# An antibody interface with an ArsR family transcriptional regulator

The target is a bacterial ArsR family transcriptional regulator: MTNTLNSIFQALSDPTRRRILQMLNEGDKSAGEIASAFHISAPSVSHHLSVLKNANLVTTTRIGQSIVYSLNTTVMQELLGVMMELFKVDKSTSDPSTFDAGETTDERESNANDTL

The starting binder is an antibody Fv: VH: EVQLVQSGAEVKKPGESLKISCKGSGYSFDIYLVAWVRQMPGKGLEWMGMIDFFDSDTRYSPSFQGQVTISADKSITTAYLQWSSLKASDTAMYYCARNDGLKDDGLAYWGQGTLVTVSS VL: DIVMTQTPLSSPVTLGQPASISCRSSQSLLSSNGDTYLSWLQQRPGQPPRLLIYKVSNRASGVPDRFSGSGAGTDFTLKISRVEAEDVGVYYCMQDGQDPDTFGGGTKVEIK

Structure prediction before any mutation:
Amino acid sequence: MTNTLNSIFQALSDPTRRRILQMLNEGDKSAGEIASAFHISAPSVSHHLSVLKNANLVTTTRIGQSIVYSLNTTVMQELLGVMMELFKVDKSTSDPSTFDAGETTDERESNANDTL
Amino acid sequence: EVQLVQSGAEVKKPGESLKISCKGSGYSFDIYLVAWVRQMPGKGLEWMGMIDFFDSDTRYSPSFQGQVTISADKSITTAYLQWSSLKASDTAMYYCARNDGLKDDGLAYWGQGTLVTVSS
Amino acid sequence: DIVMTQTPLSSPVTLGQPASISCRSSQSLLSSNGDTYLSWLQQRPGQPPRLLIYKVSNRASGVPDRFSGSGAGTDFTLKISRVEAEDVGVYYCMQDGQDPDTFGGGTKVEIK
Repeated sequence: MTNTLNSIFQALSDPTRRRILQMLNEGDKSAGEIASAFHISAPSVSHHLSVLKNANLVTTTRIGQSIVYSLNTTVMQELLGVMMELFKVDKSTSDPSTFDAGETTDERESNANDTL
Repeated sequence: EVQLVQSGAEVKKPGESLKISCKGSGYSFDIYLVAWVRQMPGKGLEWMGMIDFFDSDTRYSPSFQGQVTISADKSITTAYLQWSSLKASDTAMYYCARNDGLKDDGLAYWGQGTLVTVSS
Repeated sequence: DIVMTQTPLSSPVTLGQPASISCRSSQSLLSSNGDTYLSWLQQRPGQPPRLLIYKVSNRASGVPDRFSGSGAGTDFTLKISRVEAEDVGVYYCMQDGQDPDTFGGGTKVEIK
């Protein structure tokens, strides 16, 4: 858990990687689609995706000849639980993170099927 | 430009082992797939399987599962196709092919082929 | 396995005339992402295969515009609007939407 948590925090420390995760929250993307959205070099995209995959924040599948990236929602839920335990916050309404719930792009995805 | 250069033609006897190679160059992006395709003399194309070059995950056609091993050495951008015991029916041309990795454009790059002849 | 059936087996054509090659799949090639995973390959005599068309109708880099692909679902067509001598060879359709990837049996285009 500690090594996994450290790698998750390292992965999340970079603003480009956080934007990649937000993009994947809206729908699955190929490496090429991600590279196009950020106008960064191909080696930089590969590095960011490697860091995210090593932290288990994303998963991959094959579609055609493409490798398609998806958000790992299980790890995201585990991270939230660890953060609550770390700060000794029970899951009550007084938790500042619970005040943010419900109006994110996640709600849009759960109601709409697809933003791709 | 991506280039795939395969190892040279092989003449083997039944029961011998063989490992043929497919070396990529001209491209630094490391998220791509490499497929192996067989063409028996005078016949069409058959997909044997592929390797995800980024995480070394392999997939095989059911017809080739257990018959060959697909592997890669990422440090030299090389994919391999390997037999532990060749049969005369393995006589064929073998191609490697790969996608671009950044584009969704199918098997865009093909090697020159490796002719494998298995006869006594 | 998805079976890919090509017709005709052989297509002798006169230089400058059109050619049309049909491919039928045993199942729809439409993926859940909305793309259809049907490619066309050309294999000139003594050469490796070359990608011509991907995802039904998209020409690969360096492919002349006399090559066009069309179709949907299970029925697909490759057209060569004006056959040139360099177009002689065997043409294969290929699906890569489901493992294992599978090929049609090929159509030989030759000049008569």

The site spans a helical face of the target, including Ala31, Ala42, Ser46 and Lys53, and a strand hairpin running from Arg62 through Gln65 to Ile67. The heavy chain meets both, while the light chain meets the hairpin. All structures and binding effects here are computed, not measured, and may be mistaken.

Numbering is sequential along each chain. Binder residues are marked heavy-chain or light-chain, and unmarked residues are the target's. Each design modifies the incumbent, the best design so far.

## Lys53 and its helix

The first design combines heavy-chain D55M with light-chain Y37I + M94Q. The aspartate forms a salt bridge with Lys53, the tyrosine covers Ile63 and Gly64, and the methionine grazes Gln65. If these changes are introduced, the predicted verdict for binding is impairment, and they are dropped. The new methionine meets Lys53 without pairing its charge, and the isoleucine reaches only Gly64. Either loss could be responsible.

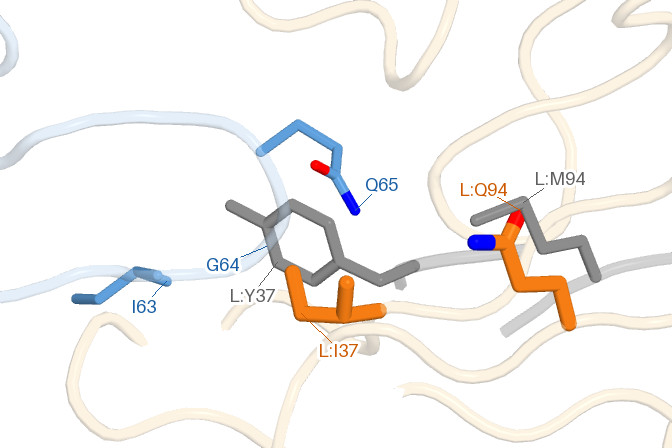
Light-chain Y37I + M94Q beside Ile63, Gly64 and Gln65, with old side chains gray, new ones orange and target residues blue. Dashes in these pictures mark polar contacts in a single prediction; some don't hold up in repeat predictions, and the text doesn't count them.

Heavy-chain F54V replaces a ring resting against Ser50. Introducing it increases predicted affinity, and this design becomes the incumbent. Valine lies against Ser46 instead, and neighbouring contacts rearrange, suggesting that a compact side chain fits this helix better.

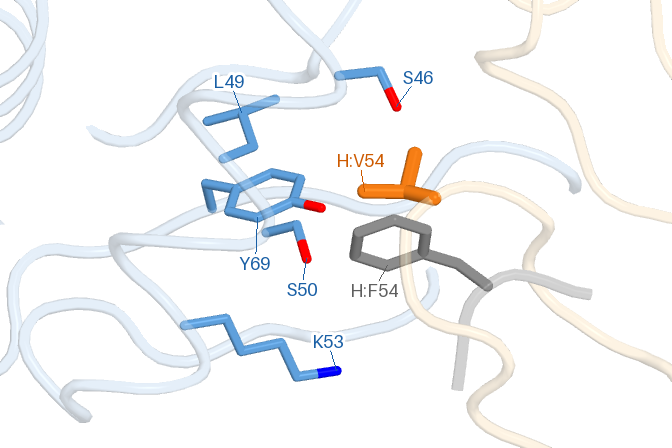
Heavy-chain F54V beside Ser46, Leu49 and Ser50.

Heavy-chain D55Q alters the salt-bridge partner of Lys53. It is roughly binding-neutral in the prediction, so the incumbent stays. Glutamine lies along Lys53 and hydrogen-bonds to Tyr69 and the Leu49 backbone, plausibly offsetting the lost charge pair.

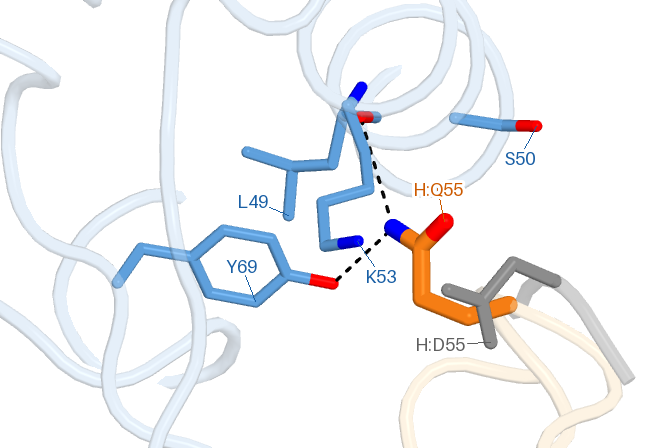
Heavy-chain D55Q beside Leu49, Lys53 and Tyr69.

## The hairpin and the neighbouring helices

Heavy-chain K103R + D104G and light-chain Y37A + D99W replace, respectively, a faint Ser66 contact, a Ser66 hydrogen bond, the ring over Ile63 and Gly64, and an Arg62 salt bridge. The computed verdict is severe impairment. No reliable complex emerges, so the loss of these hairpin contacts is only a possible cause.

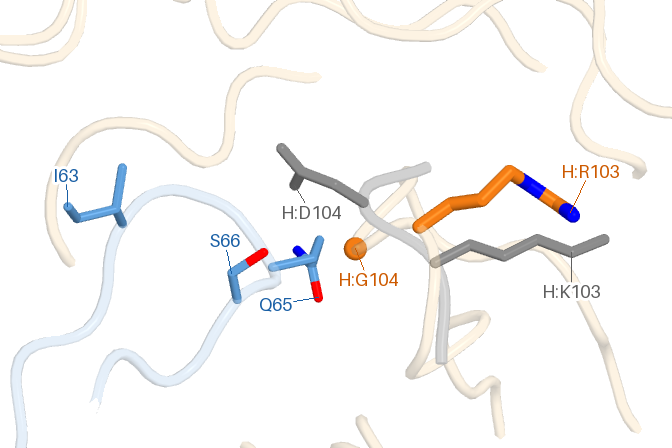
Heavy-chain K103R + D104G with Ile63, Gln65 and Ser66.

Heavy-chain D30K + G101S alters residues that bond to Ser46 and graze Gly32. The accompanying light-chain N33G + D101N alters a marginal Ile63 contact and an acid linking Arg62 and Gln65. Introducing the set greatly decreases predicted affinity. The binder's placement becomes uncertain, perhaps because both acids are gone.

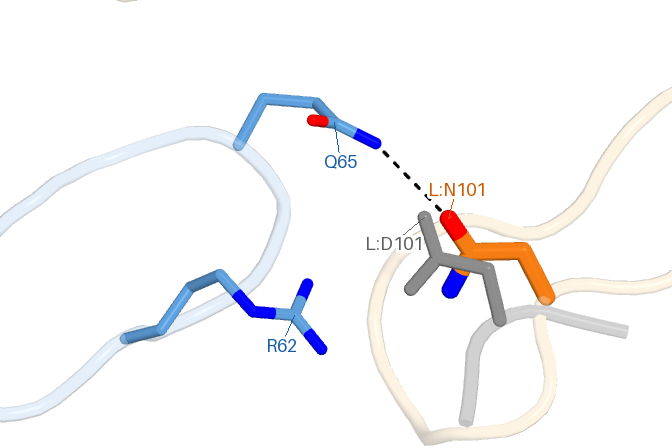
Light-chain D101N with Arg62 and Gln65.

In heavy-chain L33I + D55Q + L102V + A108P, the old residues respectively touch Gln65, pair with Lys53, skim Gly32 and make no lasting contact. The combination is a predicted gain for binding and becomes the incumbent. Isoleucine meets Ile67, glutamine again bonds to Leu49 and Tyr69, valine settles against Gly32, and proline has no steady partner. Heavy-chain Gly101 gains a backbone-to-backbone hydrogen bond with Gly32, and heavy-chain Arg59 contacts Arg62. Since D55Q alone is about neutral, the benefit probably involves the other changes.

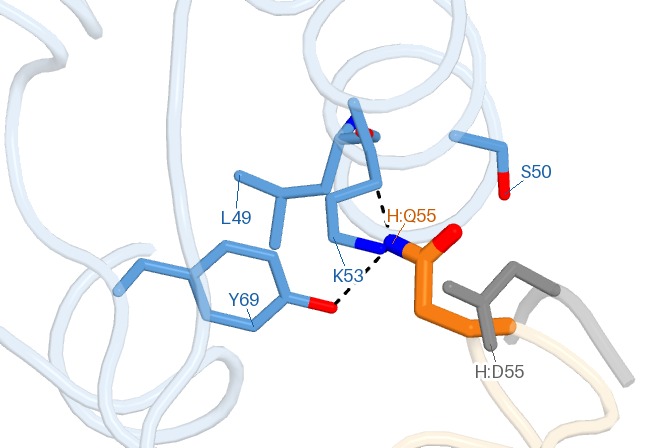
Heavy-chain D55Q beside Leu49, Ser50, Lys53 and Tyr69.

Heavy-chain S28Q + F29W + Q55L + G106L replaces a ring on Ala42 and Pro43, the glutamine bonded to Leu49 and Tyr69, and small residues near Pro43 and Gln65. If it is introduced, the expected verdict is strong impairment. Tryptophan contacts Ala35 and Ala42, while the leucine beside Lys53 cannot make the glutamine's hydrogen bonds. Lost polarity or added bulk may be the cost.

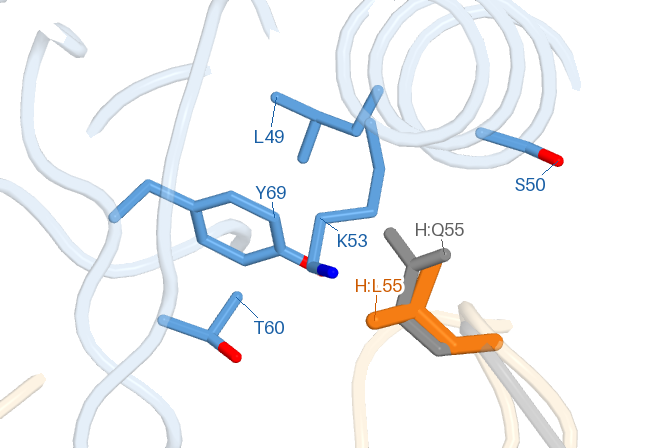
Heavy-chain Q55L beside Leu49, Lys53 and Tyr69.

Heavy-chain D104E + L107F and light-chain Y37W enlarge residues that respectively skim Ile63 and Ser66, touch Gln65, and cover Ile63 and Gly64. Introducing them sharply lowers modelled affinity. Glutamate bonds to Ser66 and both rings contact Gln65, but the binder shifts, giving up contacts with Ala31, Ala42 and Ile67 while gaining others around Ser46. Extra bulk at the hairpin may displace it.

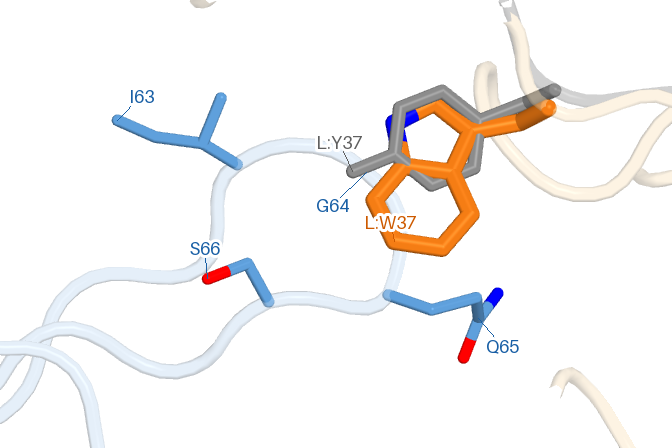
Light-chain Y37W near Ile63, Gly64 and Gln65, with the old binder superimposed on the new pose.

Light-chain S31H replaces a serine just within reach of Ile63. It is computed to be about binding-neutral and is not kept. Histidine makes fuller contact with Ile63, which apparently adds little.

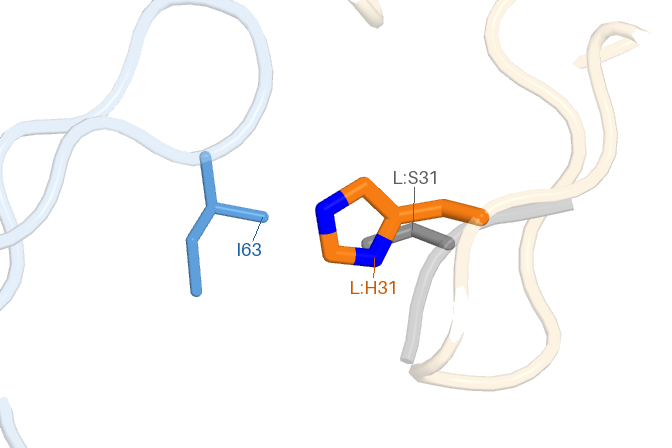
Light-chain S31H beside Ile63.

## Around Arg62 and Gln65

Heavy-chain V34I + Q55D + N99D comes with light-chain D101Q. The valine has no stable contact, the glutamine bonds to Leu49 and Tyr69, the asparagine bonds to the Gln65 backbone, and the aspartate links Arg62 and Gln65. The predicted verdict is major impairment. The Lys53 salt bridge returns, but heavy-chain Asp99 loses the backbone bond, and light-chain Gln101 holds Gln65 without pairing with Arg62. These hairpin losses seem the likelier cause.

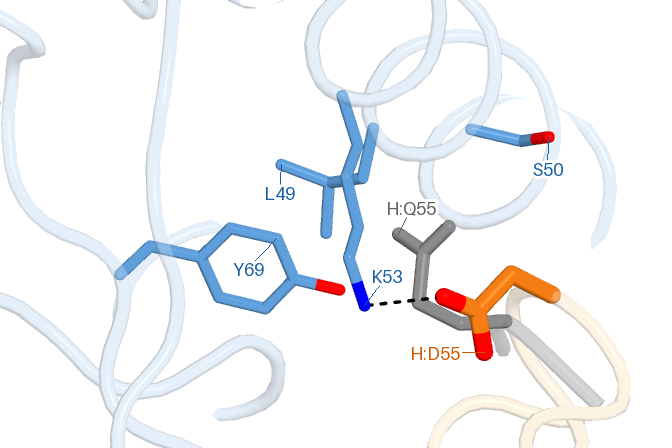
Heavy-chain Q55D beside Leu49, Lys53 and Tyr69.

Heavy-chain I33N + Q55D alters the partners of Ile67, Leu49 and Tyr69, while light-chain M94T + D101E alters a slight Gln65 contact and the acid linking Arg62 and Gln65. Together they greatly reduce expected affinity. Glutamate preserves the acid's interactions and asparagine bonds to the Gln65 backbone, but packing against Ile67 and the Gly32 backbone bond are lost. Keeping the charge pair seems insufficient when the surrounding fit loosens.

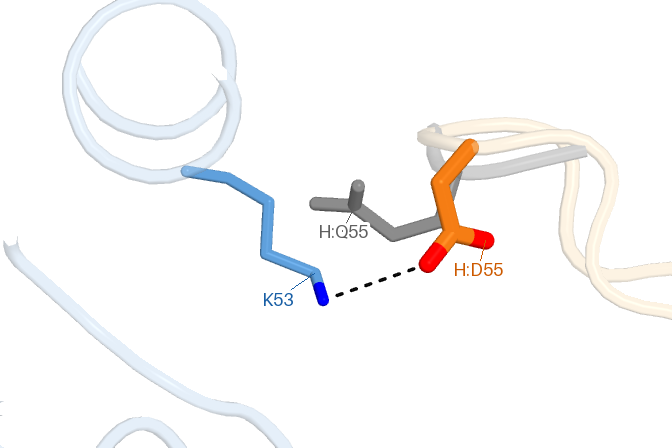
Heavy-chain Q55D near Lys53, with the old binder superimposed on the new pose.

Heavy-chain V54F + N99D + D105W replaces the valine at Ser46 and Ser50, the asparagine bonded to Gln65, and an aspartate with no regular partner. This is a large predicted loss for binding. No dependable structure is available to explain it, although it does undo the favourable F54V.

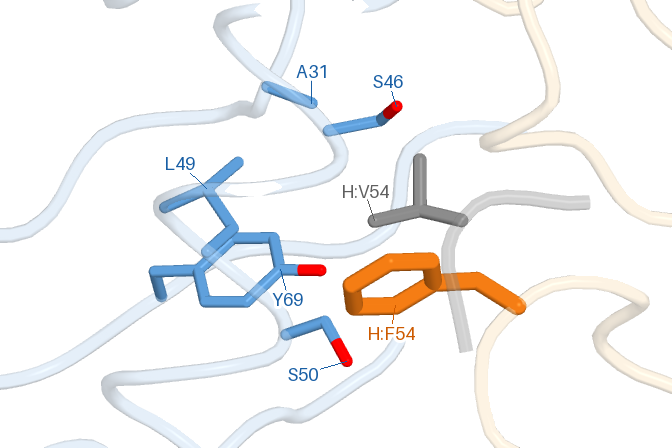
Heavy-chain V54F with Ser46, Leu49 and Ser50.

Heavy-chain D30R joins light-chain S31Q + D96L + D101R. The heavy-chain aspartate brushes Ala42, Pro43 and Ser46, and the serine brushes Ile63. Both light-chain acids bond to Gln65, the latter also pairing with Arg62. If the set is introduced, the modelled verdict is severe impairment. The binder cannot be placed reliably, but repulsion between Arg62 and light-chain Arg101 is a plausible contributor.

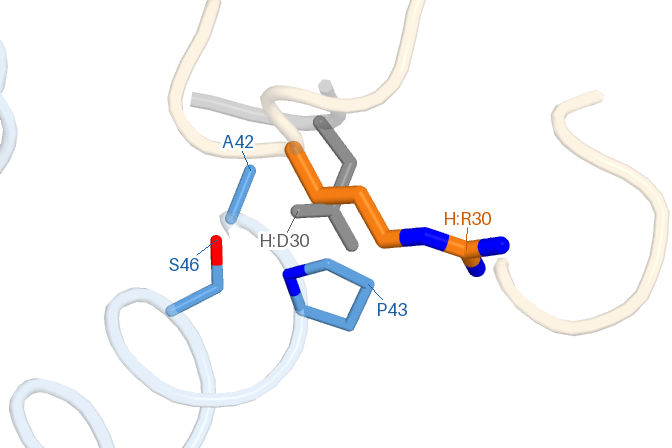
Heavy-chain D30R with Ala42, Pro43 and Ser46.

## The Gly32 helix and its surroundings

Heavy-chain G101R + D104G and light-chain N33H + D96T replace the glycine bonded to Gly32, residues skimming Ile63, and an acid bonded to Gln65. Introducing them greatly decreases computed affinity. Arginine bonds to Ser30 and Ser36, and the new glycine to Ser66, but the Gly32 backbone bond and the acid's Gln65 bond disappear. The new hydrogen bonds appear to be poor substitutes.

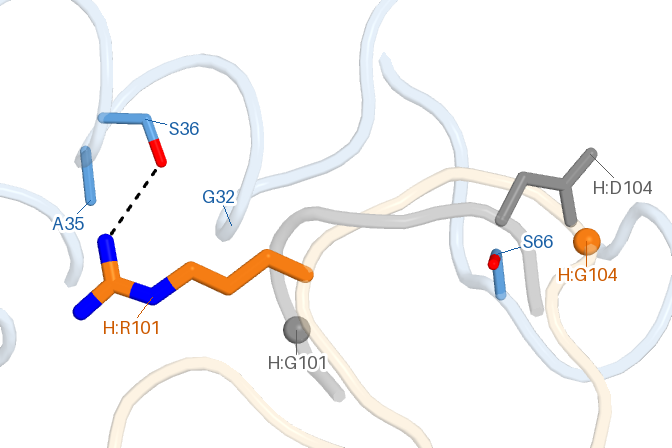
Heavy-chain G101R + D104G near Gly32, Ser36 and Ser66, with the old binder superimposed on the new pose.

Heavy-chain I33R + G101Y and light-chain Y37S alter the Ile67 contact, the Gly32 bond and the cover over Ile63 and Gly64. The combination is a large predicted loss for binding. The binder docks differently, with arginine close to Arg62, tyrosine on Ser66 and Ile67, and serine without a steady contact. Charge repulsion and lost anchoring may both contribute.

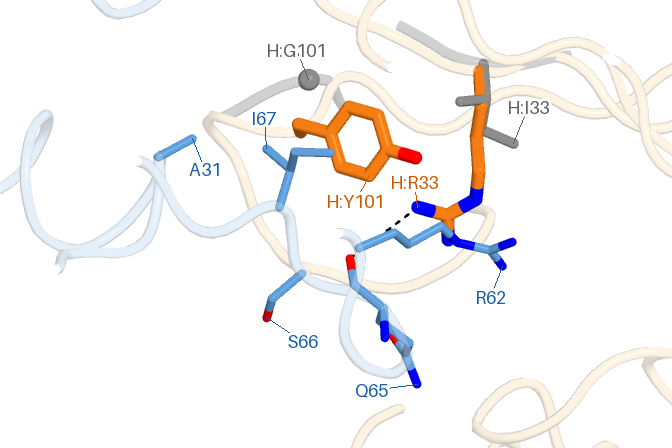
Heavy-chain I33R + G101Y near Arg62, Gln65, Ser66 and Ile67, with the old binder superimposed on the new pose.

Heavy-chain F29S + D30F + D104I + G106R replaces the ring on Ala42 and Pro43, an acid grazing that same helix, and an acid and a glycine bordering the hairpin. The expected verdict is strong impairment. The complex is too uncertain for contacts to reveal why.

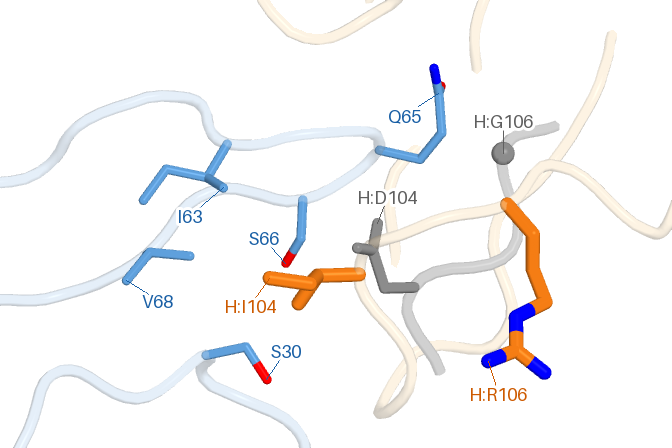
Heavy-chain D104I + G106R with Ile63, Gln65 and Ser66.

Heavy-chain F29S + V102Y and light-chain D99E alter the ring on Ala42 and Pro43, the valine on Gly32, and an acid paired with Arg62. Introducing them increases predicted affinity, and all are kept. Serine only brushes Ala42, tyrosine spreads over Gly32 and Ala35, and glutamate lies against Arg62 while retaining the salt bridge. A ring probably suits the flat patch left by glycine and alanine, though no change is tested alone.

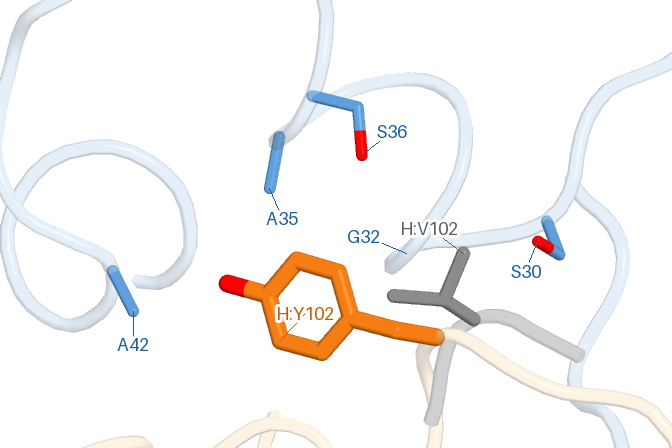
Heavy-chain V102Y beside Gly32, Ala35 and Ser36.

## The assembled interface

This last design is the best overall and is predicted to bind far better than the start. It carries heavy-chain F29S + L33I + F54V + D55Q + L102Y + A108P and light-chain D99E: VH: EVQLVQSGAEVKKPGESLKISCKGSGYSSDIYIVAWVRQMPGKGLEWMGMIDFVQSDTRYSPSFQGQVTISADKSITTAYLQWSSLKASDTAMYYCARNDGYKDDGLPYWGQGTLVTVSS VL: DIVMTQTPLSSPVTLGQPASISCRSSQSLLSSNGDTYLSWLQQRPGQPPRLLIYKVSNRASGVPDRFSGSGAGTDFTLKISRVEAEDVGVYYCMQDGQEPDTFGGGTKVEIK

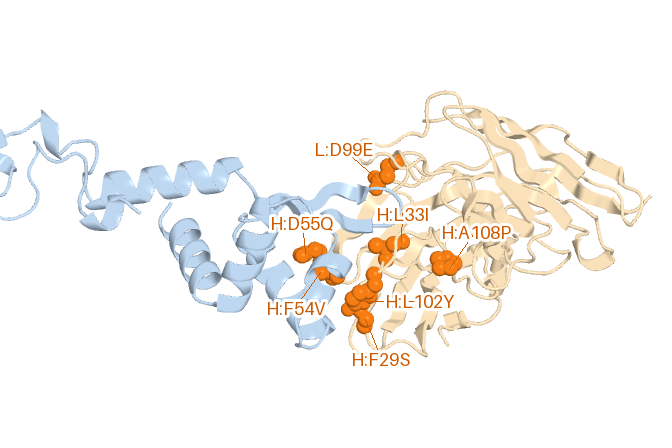
The final complex, with the target pale blue, the binder pale orange and side chains that differ from the start as orange spheres.

At the hairpin, the predictions favour acids surrounded by close packing. Light-chain Glu99 and Asp101 pair with the target's Arg62, while light-chain Asp96 and Asp101 and heavy-chain Asn99 hydrogen-bond to its Gln65. Light-chain Tyr37 and heavy-chain Ile33 and Leu107 supply the aromatic and aliphatic surfaces.

On the helices, they favour compact heavy-chain Val54, the only gain traced to a single change, and a polar residue at heavy-chain position 55, where glutamine and aspartate perform similarly. Against Gly32, they favour the backbone bond of heavy-chain Gly101 with heavy-chain Tyr102 alongside. A ring at heavy-chain position 29 appears dispensable.

The predictions disfavour phenylalanine at heavy-chain position 54. More tentatively, because the evidence comes from combined changes, they advise against removing the light-chain acids, adding positive charge near Arg62, replacing heavy-chain Gly101 or light-chain Tyr37, and crowding the hairpin with larger rings.